# Fitting a helical minibinder to SsrA-binding protein

A phenylalanine on a strand of bacterial SsrA-binding protein offers its ring to both helices of an 86-residue minibinder. We follow that binder as its side chains change. All structures and binding outcomes here come from computation, not measurement.

Target sequence: MKIIAQNKKARFNYEILDKFEAGIVLKGSEVKSIREGSVNISDSFARFMKNGELFLVNANISEYKMSSLQNHKPTSSRKLLMHKEELKRLLGKVTTKTLTLVPLKIYFNEKNRVKVEIALAKGKKLYDKRDDMKERDTQREVERQFKKH

Starting binder: NRRRLLRLYYRFRRAFYRVRNATILAFQQGYQQRGGEAGDDDEDGEDEEALEAEDREVRRFFAGMRRFERLYQRRMRRLERRIRRQ

The predicted pose of the binder on its target:
């Protein structure tokens, strides 16, 4: 196993409830960029599409400089591959609980295939209840930044 | 006084990360609930365009979160300087 990228801040942001290995559908240029370590998963997460397929969203795989016409878009969503029984179970948990799916690491396995470790996670509580007034001020700032939320 | 400033510092830091984490989780779950368009046998540029639009939305959101964190960091640096002057 050769680890290429890790989501090192995941344990600070999330309580990890379970972990799974998934394959990932990649273009040739993406595999080459991953071999060079040109990948960032820190802001990425996984989501289900309506057809039940799981996708890794917002993972940055940099363009491969030696590929001119068949390169890839760095932050494209990419299909994740796992057993259908696992997909159905995870879908149920995500849709009926306040849980999310986040990548922990991306790596090459013993067979030299790219794999992603996905965590079932929930948010950590990092605050004292007496700070609720500061939370309101902070929430107003977030809403101003995003206009809608 | 210095103790009041230190207490404010840690309370604001805790509040910031609480709101940040809750906001990211709410975005991720709302994004999951809306359902995405995956490619079907249609195989034209419309499916790719829809996926690109969704990718842009996520990039905009996290860019906003990075701007929010930079503002927080500037404010915390000013507070740290005041504490050191005490």
């Amino acid at each position: 196993m050769k680890i290429i990228a890790q989501n090192k801040k995941a344990r600070f942001n999330y309580e990890i409830l379970d972990k799974f290995e998934a394959g990932i559908v990649l273009k040739g240029s993406e595999v080459k960029s991953i071999r060079e370590g040109s990948v960032n998963i820190s802001d990425s997460f996984a989501r289900f599409m309506k057809n039940g397929e799981l996708f890794l969203v917002n993972a940055n795989i940099s363009e491969y400089k030696m590929s001119s016409l068949q390169n890839h878009k760095p932050t494209s969503s990419r299909k994740l591959l796992m057993h259908k029984e696992e997909l159905k179970r995870l879908l149920g948990k995500v849709t009926t609980k306040t849980l999310t799916l986040v990548p922990l690491k991306i790596y090459f396995n013993e067979k030299n295939r790219v794999k992603v470790e996905i965590a079932l996670a929930k948010g950590k509580k990092l605050y004292d209840k007496r700070d609720d007034m500061k939370e309101r001020d902070t929430q107003r700032e977030v809403e101003r930044q995003f206009k809608k939320h | 006084n210095r103790r009041r400033l230190l207490r404010l510092y840690y309370r604001f830091r805790r509040a910031f990360y609480r709101v940040r984490n809750a906001t990211i989780l709410a975005f991720q779950q709302g994004y999951q609930q809306r359902g995405g368009e995956a490619g079907d046998d249609d195989e034209d540029g419309e499916d790719e365009e829809a996926l690109e639009a969704e990718d842009r939305e996520v990039r905009r959101f996290f860019a906003g979160m990075r701007r929010f964190e930079r503002l927080y960091q500037r404010r915390m640096r000013r507070l740290e300087r005041r504490i050191r002057r005490q």

That ring is target F45, met by binder F27, Q28 and Y31 from helix 1 and F62 from helix 2. Nearby, binder E54 and R66 form salt bridges with target R47 and D43, respectively. Mutations are always in the binder, and each round starts from the best design so far, the incumbent.

## R18->Y + F62->K

Does R18->Y + F62->K give better affinity than the starting design has? No, predicted affinity is poorer.

Binder R18, on helix 1, rests against target Y127 and pairs with E135, while binder F62 covers target D43 and F45. The variant cannot be placed reliably. Losing a salt bridge or swapping a ring for a charge could each explain the decline.

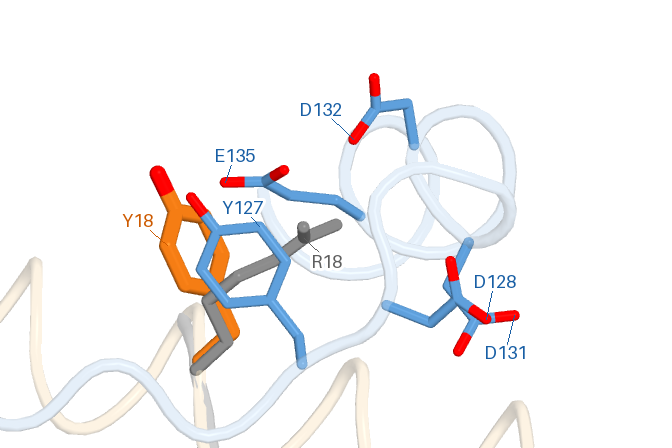
R18->Y laid onto the earlier pose, with the old side chain gray, the new one orange and target residues, including Y127 and E135, blue. Throughout, dashed lines are the polar contacts of just the one model drawn; the text goes by what most predictions agree on, which may be fewer bonds.

## Y10->F + D47->E

Is Y10->F + D47->E a better binder, a worse one, or equivalent? Better, by prediction, and both mutations carry forward.

Binder Y10, on helix 1, has no lasting partner, whereas F10 packs against target E135, T138 and Q139. Shedding the hydroxyl may help the ring settle there. Binder position 47, on helix 2, makes no steady contact either way, but neither mutation is tested alone.

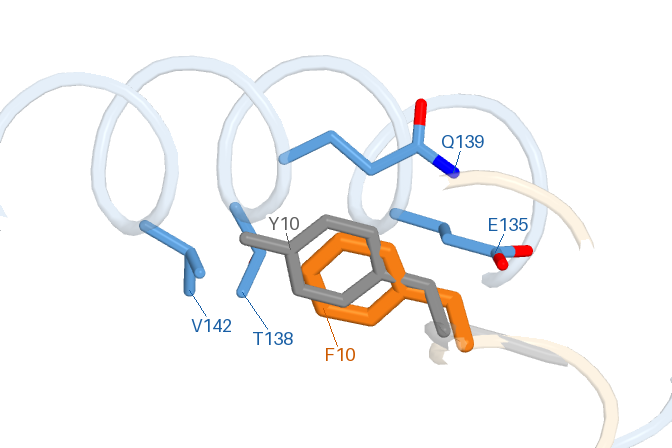
Y10->F near target E135, T138, Q139 and V142, with the old binder laid onto the new pose.

## R11->E + R66->A

Should you expect R11->E + R66->A to boost binding? No, expect a decline.

Binder R11, on helix 1, has no regular target contact, but R66 pairs with target D43, which alanine cannot do. The variant's placement is uncertain, and the cost could lie in that missing salt bridge or in the reduced positive charge overall.

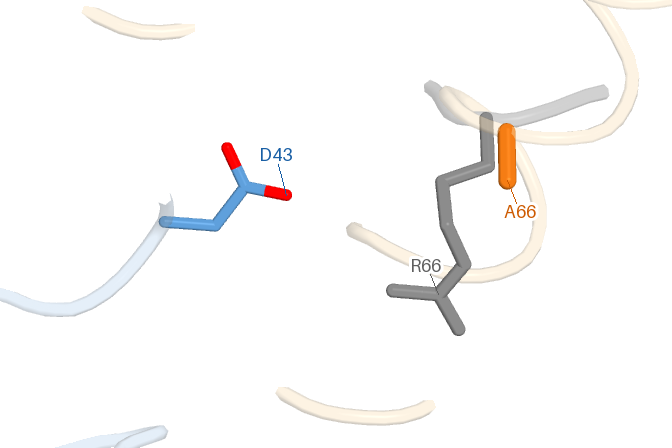
R66->A beside target D43.

## R59->N

Up, down or flat: where does R59->N send binding? Down, in the prediction.

Binder R59, on helix 2, lies against target T75 and hydrogen-bonds to it. This lone mutation shows that the position matters, although it yields no dependable structure. Asparagine can also donate hydrogen bonds, so arginine's reach or charge is probably what counts.

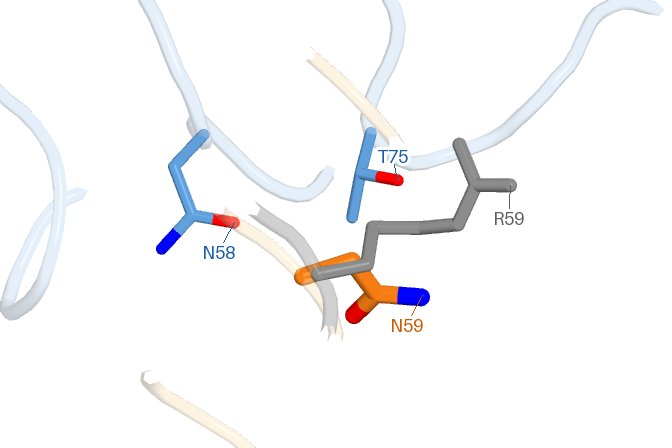
R59->N with target N58 and T75.

## R34->A + R59->M

What's the verdict on R34->A + R59->M? Unfavorable, with weaker predicted binding.

Binder R34, on helix 1, only brushes target R47 and K50. Methionine keeps much of binder R59's length but cannot donate a hydrogen bond to target T75. Length alone may be insufficient, though the second mutation and an unresolved pose leave that open.

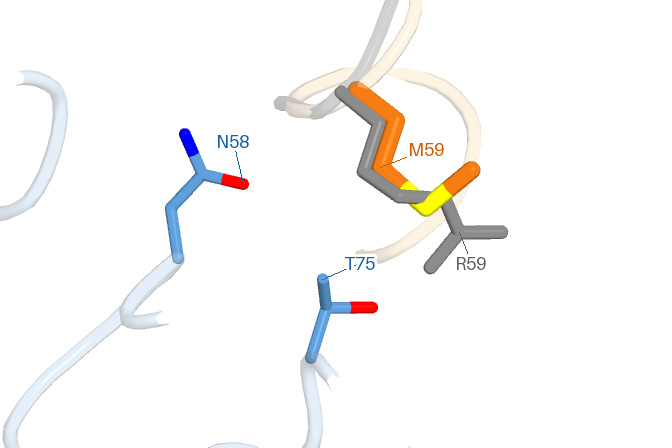
R59->M laid onto the earlier pose, near target N58 and T75.

## Q32->K + F62->N

Does Q32->K + F62->N improve on the incumbent's affinity? No, computed affinity is far poorer.

Binder Q32, on helix 1, sits against target F48 and hydrogen-bonds to its backbone. Lysine would bring a positive charge near target R47, while asparagine would offer target F45 much less surface than binder F62 does. Both explanations are inferences, since no trustworthy complex emerges.

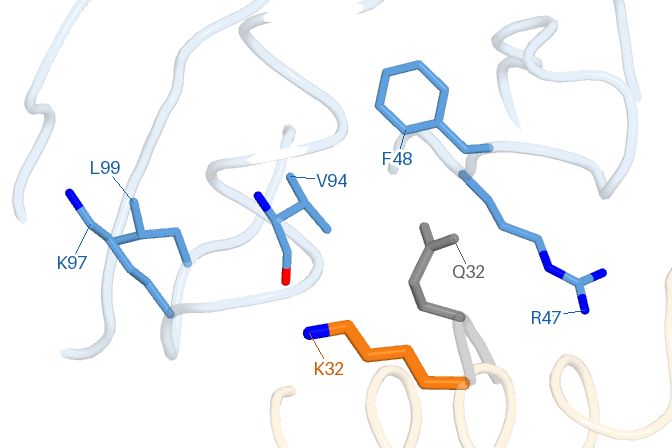
Q32->K laid onto the earlier pose, among target R47, F48, V94 and K97.

## R20->S + Q29->M

How does R20->S + Q29->M rate: better, worse or equivalent? It is modelled as a worse binder.

On helix 1, binder R20 hydrogen-bonds to target N13, and binder Q29 grazes target T98 and L99. Serine may be too short to keep that bond, but the new contacts are unknown and methionine could share the blame.

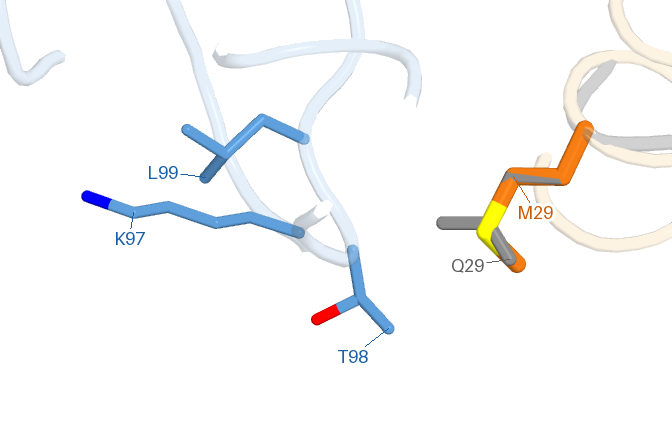
Q29->M beside target K97, T98 and L99.

## R34->K + R59->W

Is a boost likely from R34->K + R59->W? No, binding is expected to fall.

Lysine preserves the charge at binder position 34, while tryptophan puts a rigid ring where binder R59 meets target T75. The binding geometry is left unsettled. Variants with asparagine, methionine and tryptophan here all lose, consistent with a preference for a long, positive hydrogen-bond donor.

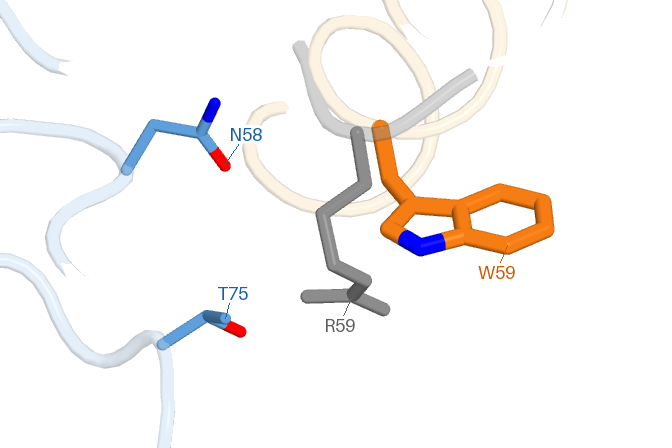
R59->W laid onto the earlier pose, next to target N58 and T75.

## R14->F + E52->K

Does binding go up, go down or stay flat with R14->F + E52->K? It is predicted to go down.

In the incumbent, helix 1's R14 forms a salt bridge with target E135, and helix 2's E52 with target K73. Phenylalanine removes the first charge and lysine reverses the second. Lost attraction is a plausible cause, with no reliable structure to confirm it.

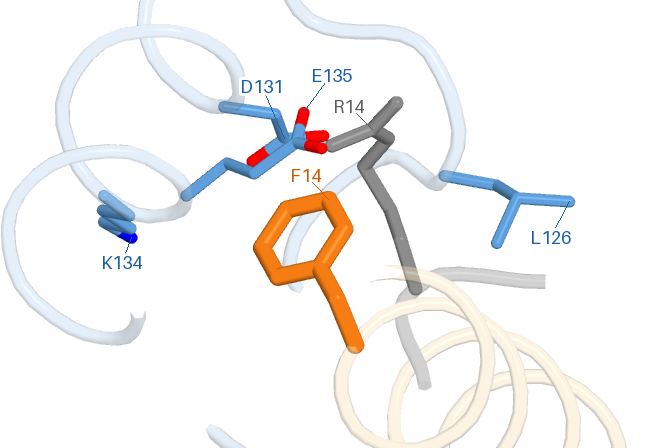
R14->F among target L126, D131, K134 and E135.

## R18->G + F27->Y

What is the binding verdict on R18->G + F27->Y? Strongly unfavorable: modelled binding is much weaker.

Binder R18 leans on target Y127 and hydrogen-bonds to it, while binder F27 skims target F45. Glycine deletes a side chain and tends to loosen helices, and tyrosine adds a hydroxyl needing a partner. Either might hurt this variant, which finds no convincing pose.

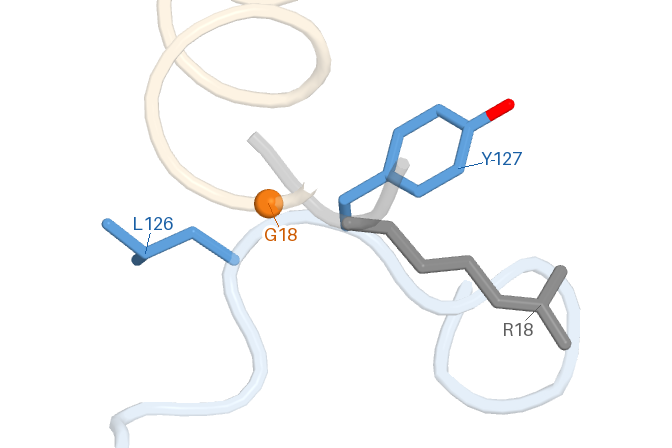
R18->G beside target L126 and Y127.

## Y17->F + Q28->R

Does Y17->F + Q28->R give higher affinity than the incumbent has? No, predicted affinity is far lower.

On helix 1, binder Y17 contacts target F12 and keeps its ring as phenylalanine. Binder Q28 hydrogen-bonds to target Y14 and T100 while lying against F45. Arginine may be too long for that niche, though the mutations are not separated and their contacts remain uncertain.

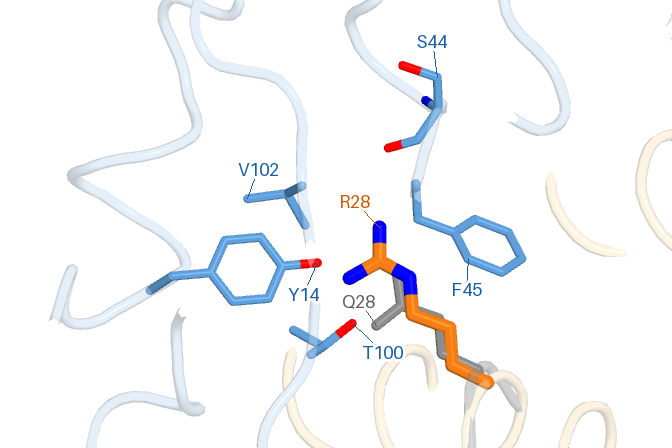
Q28->R laid onto the earlier pose, among target Y14, F45, T100 and V102.

## R18->E + D55->F

Better, worse or equivalent: which describes R18->E + D55->F? Worse, by a wide computed margin.

Binder R18 engages target Y127, and binder D55, on helix 2, hydrogen-bonds to target S77. Glutamate reverses the arginine's charge, and a phenyl ring cannot replace aspartate's hydrogen bond. Without a credible pose, we can only suspect that both polar contacts suffer.

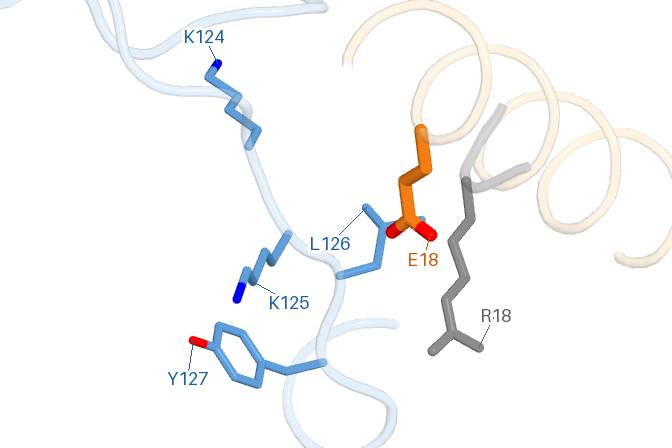
R18->E near target K124, K125, L126 and Y127.

## F27->I + R84->K

Should you expect F27->I + R84->K to strengthen binding? No, expect a steep decline.

Binder F27 touches target F45 only lightly, and binder R84, late in helix 2, rests on target F146. Both mutations preserve broad chemical character, yet the variant has no well-defined placement. The old contacts do not explain so large a loss.

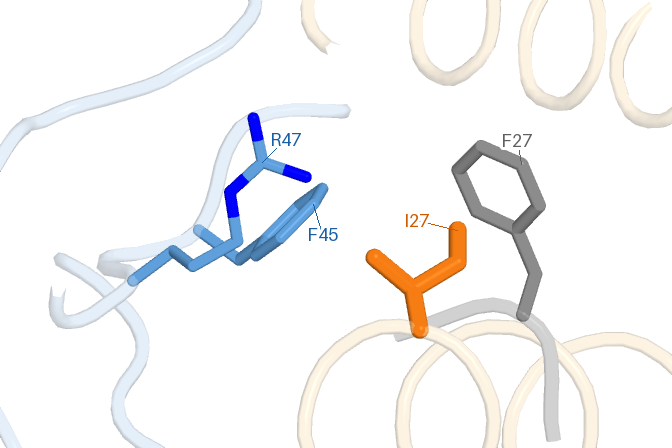
F27->I with target F45 and R47.

## G36->L

Up, down or flat: what does G36->L do to binding? Sharply up, in the prediction, so this becomes the incumbent.

Binder G36, at the end of helix 1, makes a backbone-to-backbone hydrogen bond with target K50. With leucine, that bond passes to binder G35, and the new side chain packs against target F48. The added hydrophobic contact apparently outweighs losing binder E37's salt bridge to target K50 and binder A38's contact with target M49.

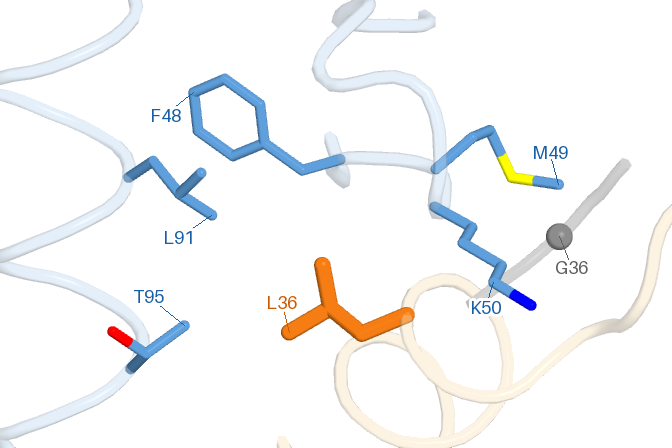
G36->L among target F48, M49, K50, L91 and T95, with the old binder laid onto the new pose.

## Q28->E + G35->A

What verdict does Q28->E + G35->A earn? Unfavorable, with far weaker binding predicted.

Binder E28 keeps glutamine's contacts with target Y14, T100 and F45, but may pay for burying a charge. Binder A35 loses glycine's backbone bond to target K50, perhaps because alanine is less flexible. Binder Y31's backbone bond to target R47 also goes, as does some packing by binder F10. Either mutation could be responsible.

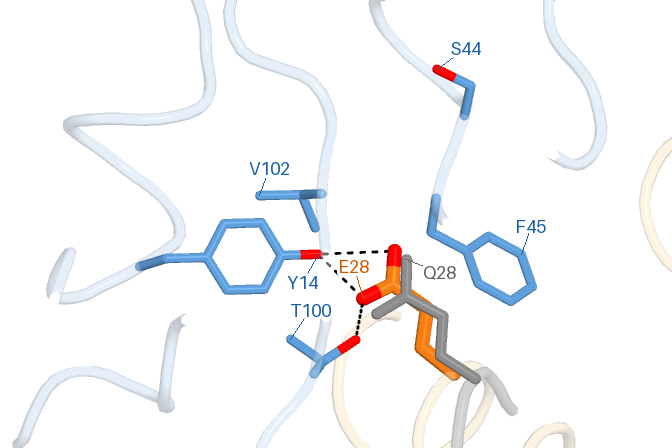
Q28->E among target Y14, S44, F45 and T100.

## L6->E

Does L6->E give better affinity than the incumbent has? No, modelled affinity is about equal, and the mutation is not kept.

Binder L6, early in helix 1, lies against target E143 and F146, whereas glutamate finds no steady partner. The pose shifts: binder F10 gives up its packing, binder V19 meets target E135 and Q139, and binder F68 meets target V142. These gains and losses may cancel.

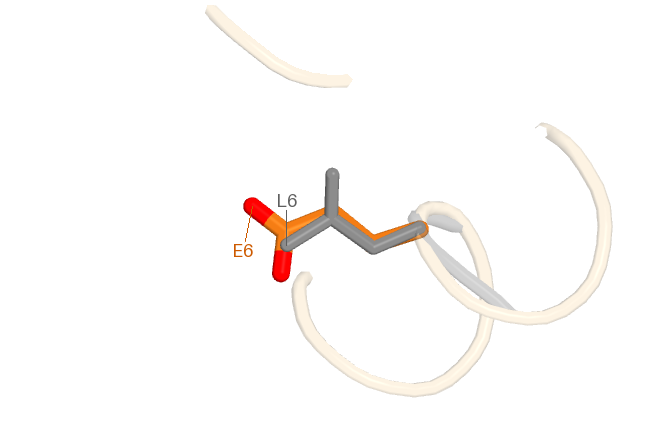
L6->E with the old binder laid onto the new pose and no target residue close enough to draw.

## Q29->R + E54->L

Would you judge Q29->R + E54->L better, worse or equivalent? It is computed to be a much worse binder.

Binder R29 packs against target T98, which glutamine only grazes. Leucine, however, gives up binder E54's salt bridge from helix 2 to target R47. Binder G35's bond to target K50 and binder Q32's packing against target F48 also disappear. Leaving the target's arginine unpaired is a reasonable suspect, though not an isolated one.

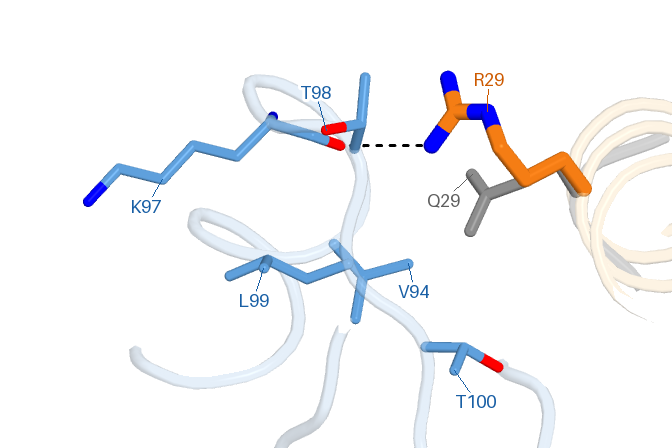
Q29->R near target V94, K97, T98 and T100.

## L6->I + V58->A

Should you expect a boost from L6->I + V58->A? Yes, stronger binding is predicted, and both mutations are kept.

Both positions loosen their own contacts. Binder I6 just reaches target F146, and binder A58, on helix 2, just reaches target V57 and N58. Elsewhere, binder Y9, L51 and D55 gain packing against target F146, M49 and S77, respectively, while binder F10 leaves target E135. The altered side chains may let the helices seat more closely, but neither mutation can take sole credit.

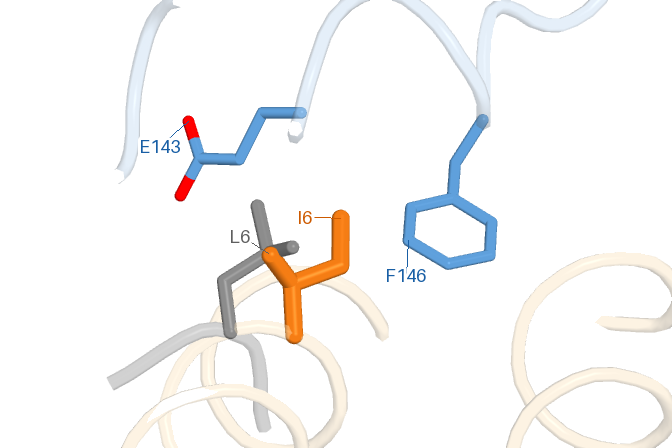
L6->I beside target E143 and F146.

## L6->I + Y10->F + G36->L + D47->E + V58->A

The best design overall carries these five mutations and is predicted to bind far better than the start.

Final binder: NRRRLIRLYFRFRRAFYRVRNATILAFQQGYQQRGLEAGDDDEDGEEEEALEAEDREARRFFAGMRRFERLYQRRMRRLERRIRRQ

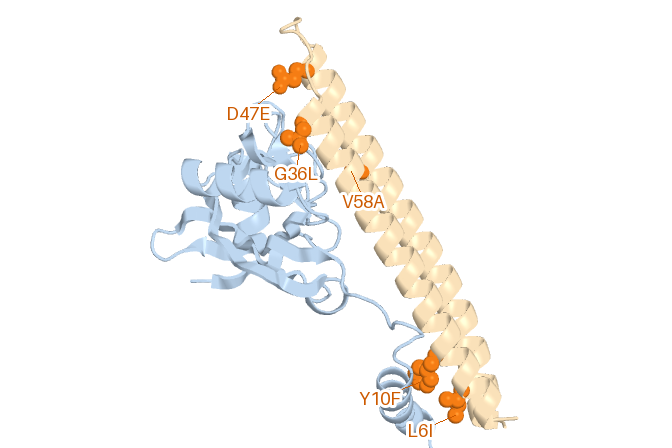
The whole final complex, with the target pale blue, the binder pale orange and side chains that differ from the start as orange spheres.

The predictions favor aromatic side chains at binder positions 27, 31 and 62 around target F45. Beside them, they favor neutral glutamines: binder Q28 for target Y14 and T100, and binder Q32 for the backbone of target F48. The clearest single gain is a hydrophobic leucine at binder position 36, also against target F48, next to a glycine whose backbone bonds to target K50.

Around this core, the favored designs keep acidic binder E52, E54 and D55 facing target K73, R47 and S77, and binder arginines 59 and 66 facing target T75 and D43. Farther out, the rings of binder Y9 and F10 cover target F146, and a small side chain suffices at binder position 58.

The predictions argue against breaking those charge pairs, charging the core glutamines, or replacing binder R18 or R59. Of these warnings, only the one for binder R59 has a lone mutation behind it, so hold the others more loosely.